# Mutating a nanobody against a bacterial GNAT acetyltransferase

The target is a bacterial acetyltransferase of the GNAT family: MHAFDIDKLRQPGVTFWSAWFGEEIAGCGALKRLDAWRGELKSMRVADAFLGRGVGRAMLEHLIAEARKRGMRSLWLETGSSAAFTPALRLYESAGFVRCGPFDGYTDDPFSVFMTREL

The starting nanobody, numbered sequentially along its chain: EVQLVESGGGLVQAGDSLRLSCTASGRTSSRAVIAWFRQAPGKEREFVSVILRKLDDTDYADSVRGRFSISADSAKNTVYLQMNSLKPEDTAVYYCAVPRPREFVDVFDPEEYAHWGQGTQVTVSS

Computed backbone of the complex, before any changes:
Amino acid sequence: MHAFDIDKLRQPGVTFWSAWFGEEIAGCGALKRLDAWRGELKSMRVADAFLGRGVGRAMLEHLIAEARKRGMRSLWLETGSSAAFTPALRLYESAGFVRCGPFDGYTDDPFSVFMTREL
Amino acid sequence: EVQLVESGGGLVQAGDSLRLSCTASGRTSSRAVIAWFRQAPGKEREFVSVILRKLDDTDYADSVRGRFSISADSAKNTVYLQMNSLKPEDTAVYYCAVPRPREFVDVFDPEEYAHWGQGTQVTVSS
């Protein structure tokens, strides 16, 4: 009997995106597939020269679009709990993320905040 | 305007080490991301490692993590791939590449790369 090779039908497990303004790298972020329906945002960074210029939001919106394109139904993330991460937390909240418990093998950790949103 | 030249390939035995070099010429800003890919006979080109120099970040395919190390020497416009504990399955032509200029680039995807070197053959005998 037929079978499509299931590996040929799979989406990549991780994509790692760099964001560019002209020929200058401005930031990066990764989208990791957790399972058929869930994705994880990882490795979100903005280059120092581009801080405060909307790169974080642009990367986040790009990864949300990629997650939808790949059929994911929710996104998950872990970030730091200290004051240094307040801008990231505000960005995620403004994009519809809400706080949640640990996921995907993470453990409860006072230095971590976990968030999720439906797509 | 970017030219890439790989070197350092050869025939070695399993367990040996090799160091590949990728020397870039042309516009310096285009060298912020340099990746290594490899292609074994009859297979598609696959991601090996990447360096994002201005973000001080590196990454590796799972099959080489812990054995390969990517680094850069800005004085010589050269990126290195140190390959330790080589296995027969590492046999391939190794390419360095820089991505095409786009707003968002998936650095693991070979289709995102516009400039490629000629390749250097690595053969690992058992």
């Amino acid at each position: 009997m037929h079978a499509f090779d299931i590996d040929k039908l799979r989406q990549p497990g991780v994509t790692f995106w760099s964001a560019w303004f002209g020929e200058e790298i401005a930031g990066c972020g990764a989208l990791k597939r957790l399972d058929a329906w869930r994705g994880e945002l990882k490795s979100m960074r903005v280059a120092d020269a581009f801080l405060g210029r909307g790169v974080g939001r642009a990367m986040l919106e790009h990864l949300i679009a990629e997650a939808r394109k790949r059929g994911m139904r929710s996104l998950w993330l872990e970030t730091g709990s200290s004051a240094a991460f307040t801008p990231a937390l505000r960005l995620y909240e403004s994009a519809g993320f809400v706080r949640c418990g640990p996921f995907d093998g993470y453990t409860d950790d006072p230095f971590s905040v976990f968030m999720t949103r439906e797509l | 305007e970017v030219q890439l030249v790989e070197s350092g390939g050869g025939l070695v035995q399993a367990g040996d080490s090799l160091r590949l070099s990728c020397t870039a010429s042309g516009r310096t800003s285009s060298r912020a991301v340099i990746a290594w890919f490899r292609q074994a006979p009859g297979k598609e080109r696959e991601f090996v490692s990447v360096i994002l120099r201005k973000l001080d970040d590196t990454d590796y395919a799972d099959s080489v993590r812990g054995r390969f190390s990517i680094s850069a020497d800005s004085a010589k416009n050269t990126v290195y791939l140190q390959m330790n504990s080589l296995k027969p399955e590492d046999t391939a032509v190794y390419y360095c590449a820089v991505p095409r200029p786009r707003e968002f680039v998936d650095v693991f995807d070979p289709e995102e790369y516009a400039h490629w070197g000629q390749g250097t053959q690595v053969t690992v005998s058992s």

All structures and binding effects here come from computation, not measurement.

## Candidate 1: A32R

The binder's Ala32, in CDR1, rests against the target's Trp20 and Ile25. With A32R, the binder is predicted to bind more weakly than the incumbent, which for now is the starting design.

Arg32 forms a salt bridge with the target's Glu24 but gives up the alanine's packing. An exposed ion pair is probably poor compensation for a snug nonpolar fit.

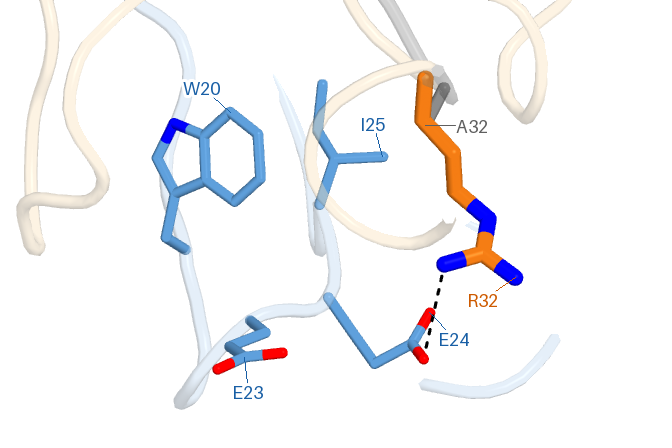
A32R beside the target's Trp20, Glu24 and Ile25, with the old side chain gray, the new one orange and target residues blue. Throughout, dashed lines are the polar contacts of just the one model drawn; the description keeps to bonds found in a majority of the models.

## Candidate 2: E103Y

Glu103, in the binder's CDR3, makes a backbone-to-backbone hydrogen bond with the target's Trp20. The E103Y change seems to hurt predicted binding badly.

No reliable bound structure emerges, so there are no contacts to explain the loss.

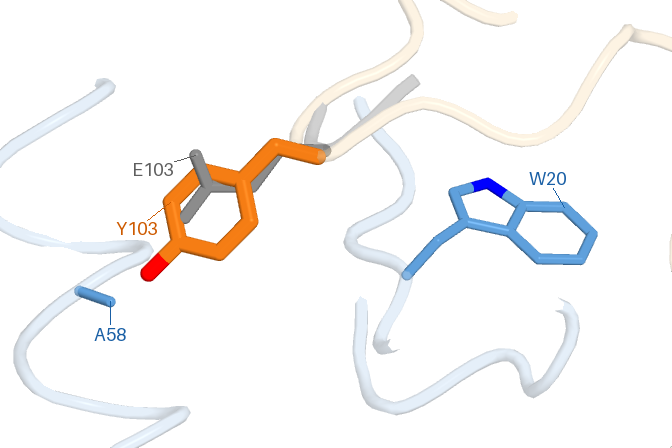
E103Y with the target's Trp20 and Ala58.

## Candidate 3: D57V

Asp57, in the binder's CDR2, only grazes the target's Phe16 and Arg45. The binder with D57V is a far stronger predicted hit and becomes the incumbent.

Val57 packs against both residues. A compact hydrocarbon likely suits the phenyl ring and the arginine's aliphatic stem better than a carboxylate, which is costly to strip of water. Elsewhere, the binder's Pro101 meets the target's Glu23, while Phe104 loses contact with the target's Trp17 and Asp106 loses its hydrogen bond to Phe16.

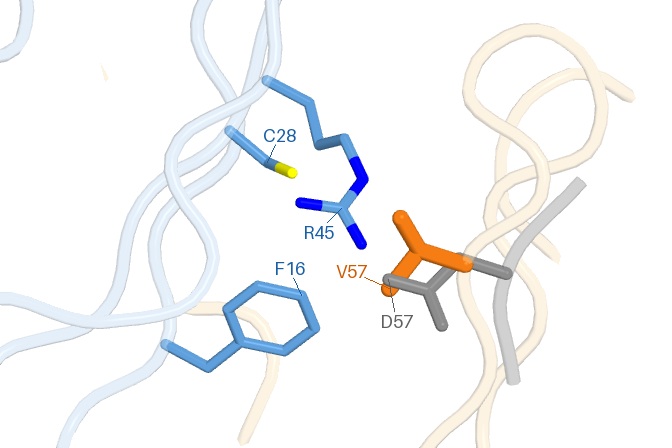
D57V with the target's Phe16, Cys28 and Arg45.

## Candidate 4: L52W

The binder's Leu52, also in CDR2, sits on a hydrophobic patch formed by the target's Phe16, Ile25 and Cys28. L52W amounts to a large predicted setback.

Trp52 keeps those partners and hydrogen-bonds to the target's Ser18. However, the binder's Val105 loses a hydrogen bond to that serine, and its Ser29 and Pro101 lose interactions with Glu23. The bulky indole may push neighboring loops out of place.

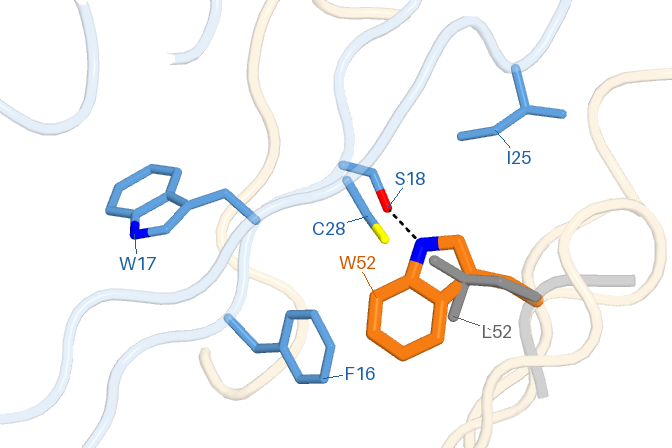
L52W with the target's Phe16, Ser18, Ile25 and Cys28.

## Candidate 5: V105R

Val105, in CDR3, pairs its backbone with the target's Ser18 and lays its side chain on Trp20. The V105R binder is expected to bind much more weakly than the incumbent.

Arg105 preserves the backbone pairing but not the Trp20 packing, and the binder's Ser29 slips off the target's Glu23. Valine's short, branched shape probably both covers the ring and favors an extended backbone.

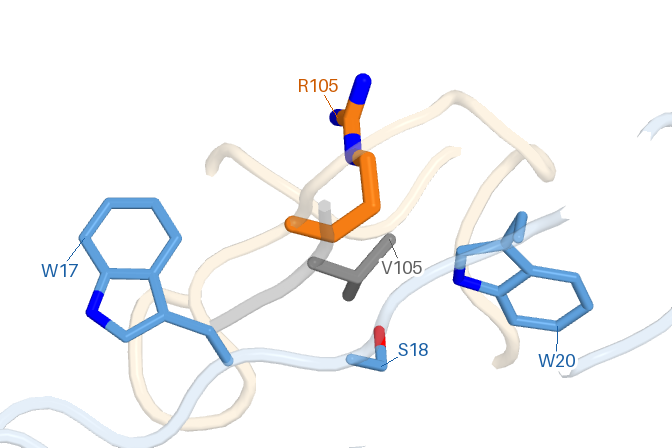
V105R with the target's Trp17, Ser18 and Trp20.

## Candidate 6: V57Y

The incumbent's Val57 packs against the target's Phe16 and Arg45. The V57Y change appears to weaken predicted binding, so valine stays.

Tyr57 keeps both contacts and hydrogen-bonds to the target's Ser43, while the binder's Asp56 gains a backbone hydrogen bond to Arg45. These additions do not explain the decline; the site may simply prefer a compact side chain.

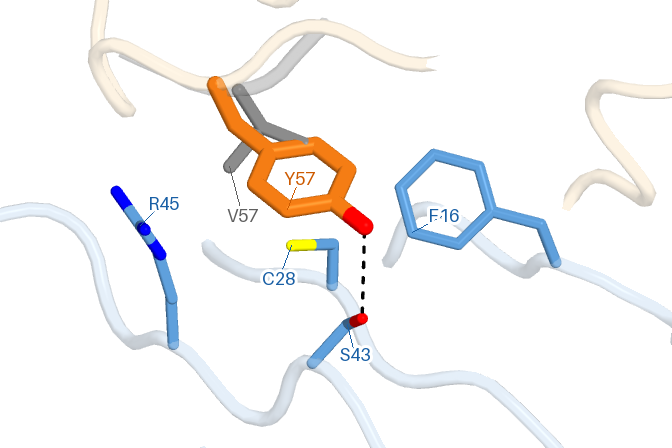
V57Y with the target's Phe16, Ser43 and Arg45.

## Candidate 7: D106R + V107F

In CDR3, Asp106 lies against the target's Trp17, while Val107 packs on Phe16 and pairs with its backbone. The binder with D106R + V107F is a far weaker predicted hit.

Its placement on the target is uncertain, and this candidate alone cannot say which mutation is responsible.

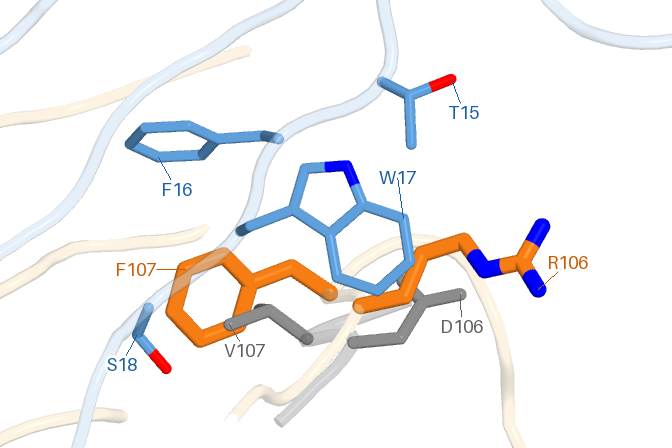
D106R + V107F with the target's Thr15, Phe16, Trp17 and Ser18.

## Candidate 8: D106M

Here only the binder's Asp106, which touches the target's Trp17, is replaced. D106M comes out as a neutral change in the prediction and is not carried forward.

Met106 reaches the target's Thr15 as well as Trp17, and the binder picks up contacts with Asp7, Lys8 and Arg45. The position evidently accepts a longer side chain, but the extra contacts bring no clear benefit.

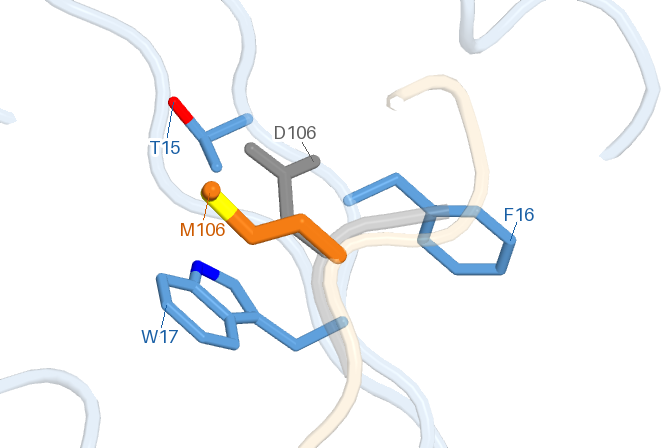
D106M with the target's Thr15, Phe16 and Trp17.

## Candidate 9: D59I + F104T

The binder's Asp59, in CDR2, has no consistent partner. Its Phe104, in CDR3, nestles between the target's strand residue Ala19 and helix residues Ala58, Met59 and His62. With D59I + F104T, binding is predicted to be much weaker than the incumbent's.

Ile59 packs on the target's Arg10 and Phe16, and the binder's Tyr60 gains backbone bonds to Lys8 and Arg10. Thr104 retains only His62, and nearby CDR3 contacts fall away. Emptying the phenylalanine's pocket is a plausible cause, though the mutations are not separated.

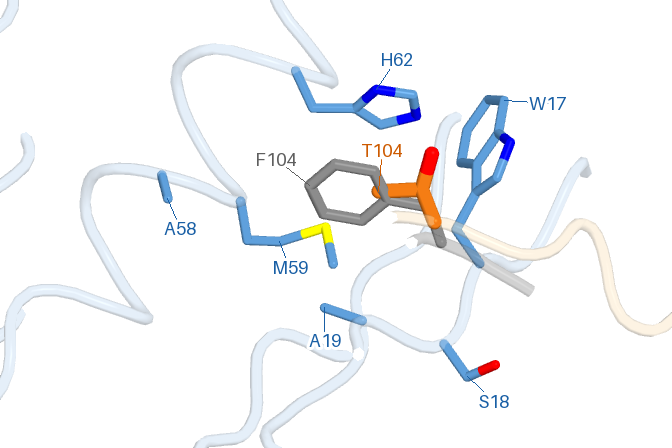
F104T with the target's Ala19, Ala58, Met59 and His62.

## Candidate 10: L52A + F104Y

The binder's Leu52 covers the target's Phe16, Ile25 and Cys28, and Phe104 fills the pocket beside the helix. The L52A + F104Y change seems to do serious harm to predicted binding.

No dependable pose results. Alanine could leave a cavity and tyrosine could bury a hydroxyl, but neither can be singled out.

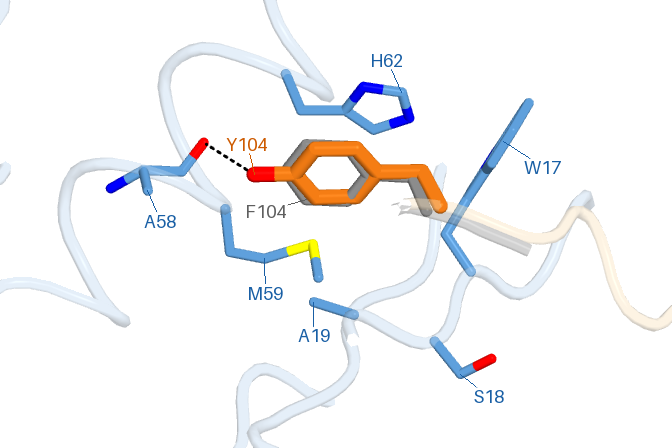
F104Y with the target's Ala19, Ala58, Met59 and His62.

## Candidate 11: D106R

The binder's Asp106, still resting on the target's Trp17, now becomes arginine on its own. The binder with D106R is a stronger predicted hit and takes over as incumbent.

Arg106 packs on Thr15 and Trp17, and the binder's Val107 gains contact with Trp17 and Ser18, although Val105 loses a hydrogen bond to Ser18. Methionine had the same partners without benefit, so positive charge near the tryptophan ring may be what matters. The result also points to V107F as the damaging mutation in candidate 7.

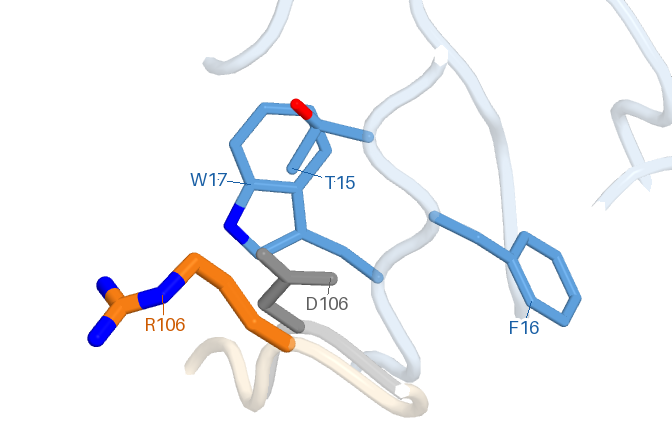
D106R with the target's Thr15, Phe16 and Trp17.

## Candidate 12: T58Y + R106N

The binder's Thr58, in CDR2, brushes the target's Asp7, while Arg106 spans Thr15 and Trp17. T58Y + R106N is a predicted setback.

Tyr58 only skims the target's Ile6, and Asn106 keeps Trp17 but loses Thr15. Giving up arginine's reach and charge could account for the decline, though the tyrosine may contribute.

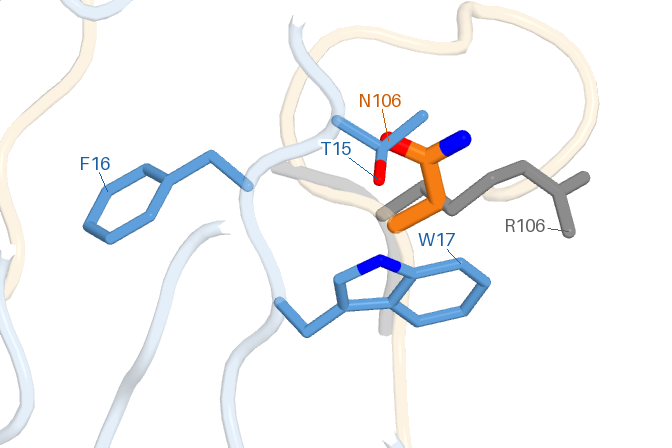
R106N with the target's Thr15, Phe16 and Trp17.

## Candidate 13: T28A + D56R

The binder's Thr28, in CDR1, makes no lasting target contact, and Asp56, in CDR2, has a backbone hydrogen bond with the target's Arg45. With T28A + D56R, the binder is predicted to bind more strongly, and both mutations join the incumbent.

Ala28 remains without a partner. Arg56 keeps the backbone bond and adds packing on the target's Phe4, where a cation could favor the aromatic ring. That makes D56R the likelier contributor, though it is not tested alone.

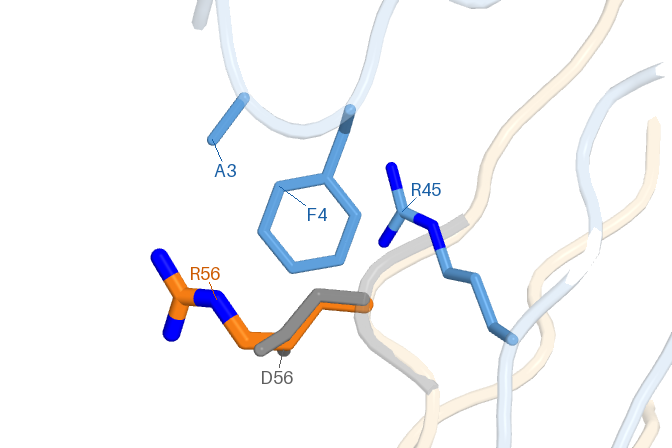
D56R with the target's Ala3, Phe4 and Arg45.

## Candidate 14: E103G + F108W

In CDR3, Glu103 pairs with the backbone of the target's Trp20, and Phe108 packs against Leu9, Arg10 and Phe16. The E103G + F108W change appears to reduce predicted binding, and the incumbent stands.

Gly103 keeps the backbone bond, and Trp108 additionally reaches the target's Val14 and Thr15. CDR2 gains contacts with Phe4 and Ile6 but loses others with Arg10, Phe16 and Arg45. The larger ring may displace CDR2, or glycine may loosen CDR3.

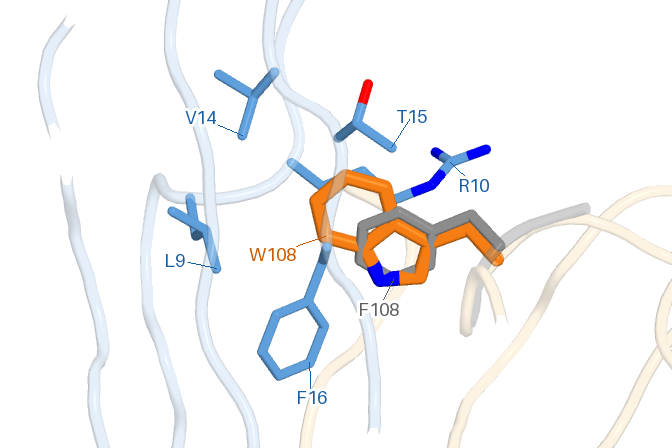
F108W with the target's Leu9, Arg10, Val14, Thr15 and Phe16.

## Candidate 15: F104L

The binder's Phe104 contacts the target's Ala19, Ala58, Met59 and His62. The binder with F104L is a weaker predicted hit than the incumbent.

Leu104 touches Trp17, Ala19 and His62 but no longer reaches Ala58 or Met59. Being hydrophobic is apparently not enough here: the pocket seems to need the ring's length and shape.

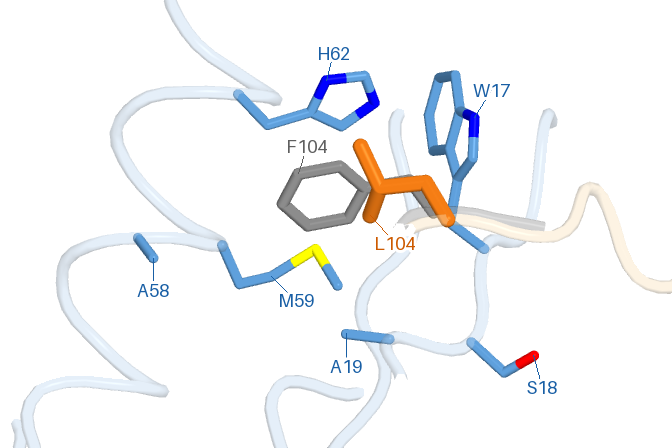
F104L with the target's Trp17, Ala19, Ala58, Met59 and His62.

## The resulting design

Candidate 13 is the best design, carrying T28A + D56R + D57V + D106R. Its interface is modelled with confidence, and it is predicted to bind far better than the starting nanobody.

Its sequence: EVQLVESGGGLVQAGDSLRLSCTASGRASSRAVIAWFRQAPGKEREFVSVILRKLRVTDYADSVRGRFSISADSAKNTVYLQMNSLKPEDTAVYYCAVPRPREFVRVFDPEEYAHWGQGTQVTVSS

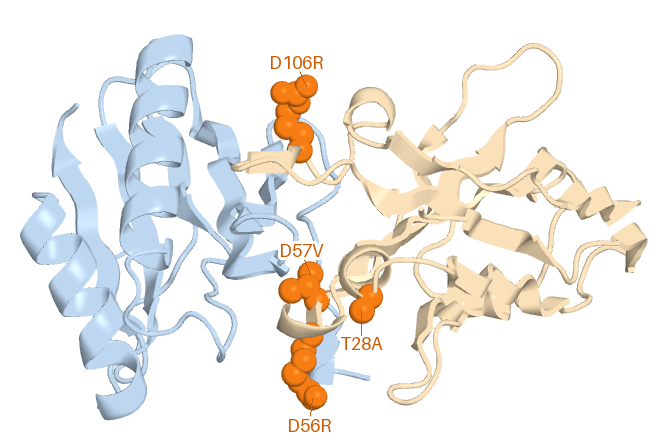
The final complex, with the target pale blue, the binder pale orange and side chains that differ from the start as orange spheres.

## What this target wants from a binder

The predictions favor a CDR3 that runs along the target's strand, with binder residues 103, 105 and 107 pairing with the backbones of Trp20, Ser18 and Phe16. The preferred side chains are valine at 105 and 107, phenylalanine at 104 for the pocket beside the helix, and arginine at 106 against the target's Trp17.

Around the target's Phe16, Trp20 and Ile25, they favor small or medium nonpolar residues: the binder's Ala32, Leu52 and Val57. Arg56 near the target's Phe4 looks useful, on less direct evidence. Other contacts persist without being tested alone, including the binder's Leu55 and Phe108 packing and the salt bridges from its Arg27 and Lys54 to the target's Glu23 and Glu24.

The predictions disfavor large aromatics at binder positions 52, 57, 103 and probably 107, arginine at 32 or 105, and a smaller residue at 104. On this surface, an added hydrogen bond or salt bridge does not appear to make up for disturbing a close fit.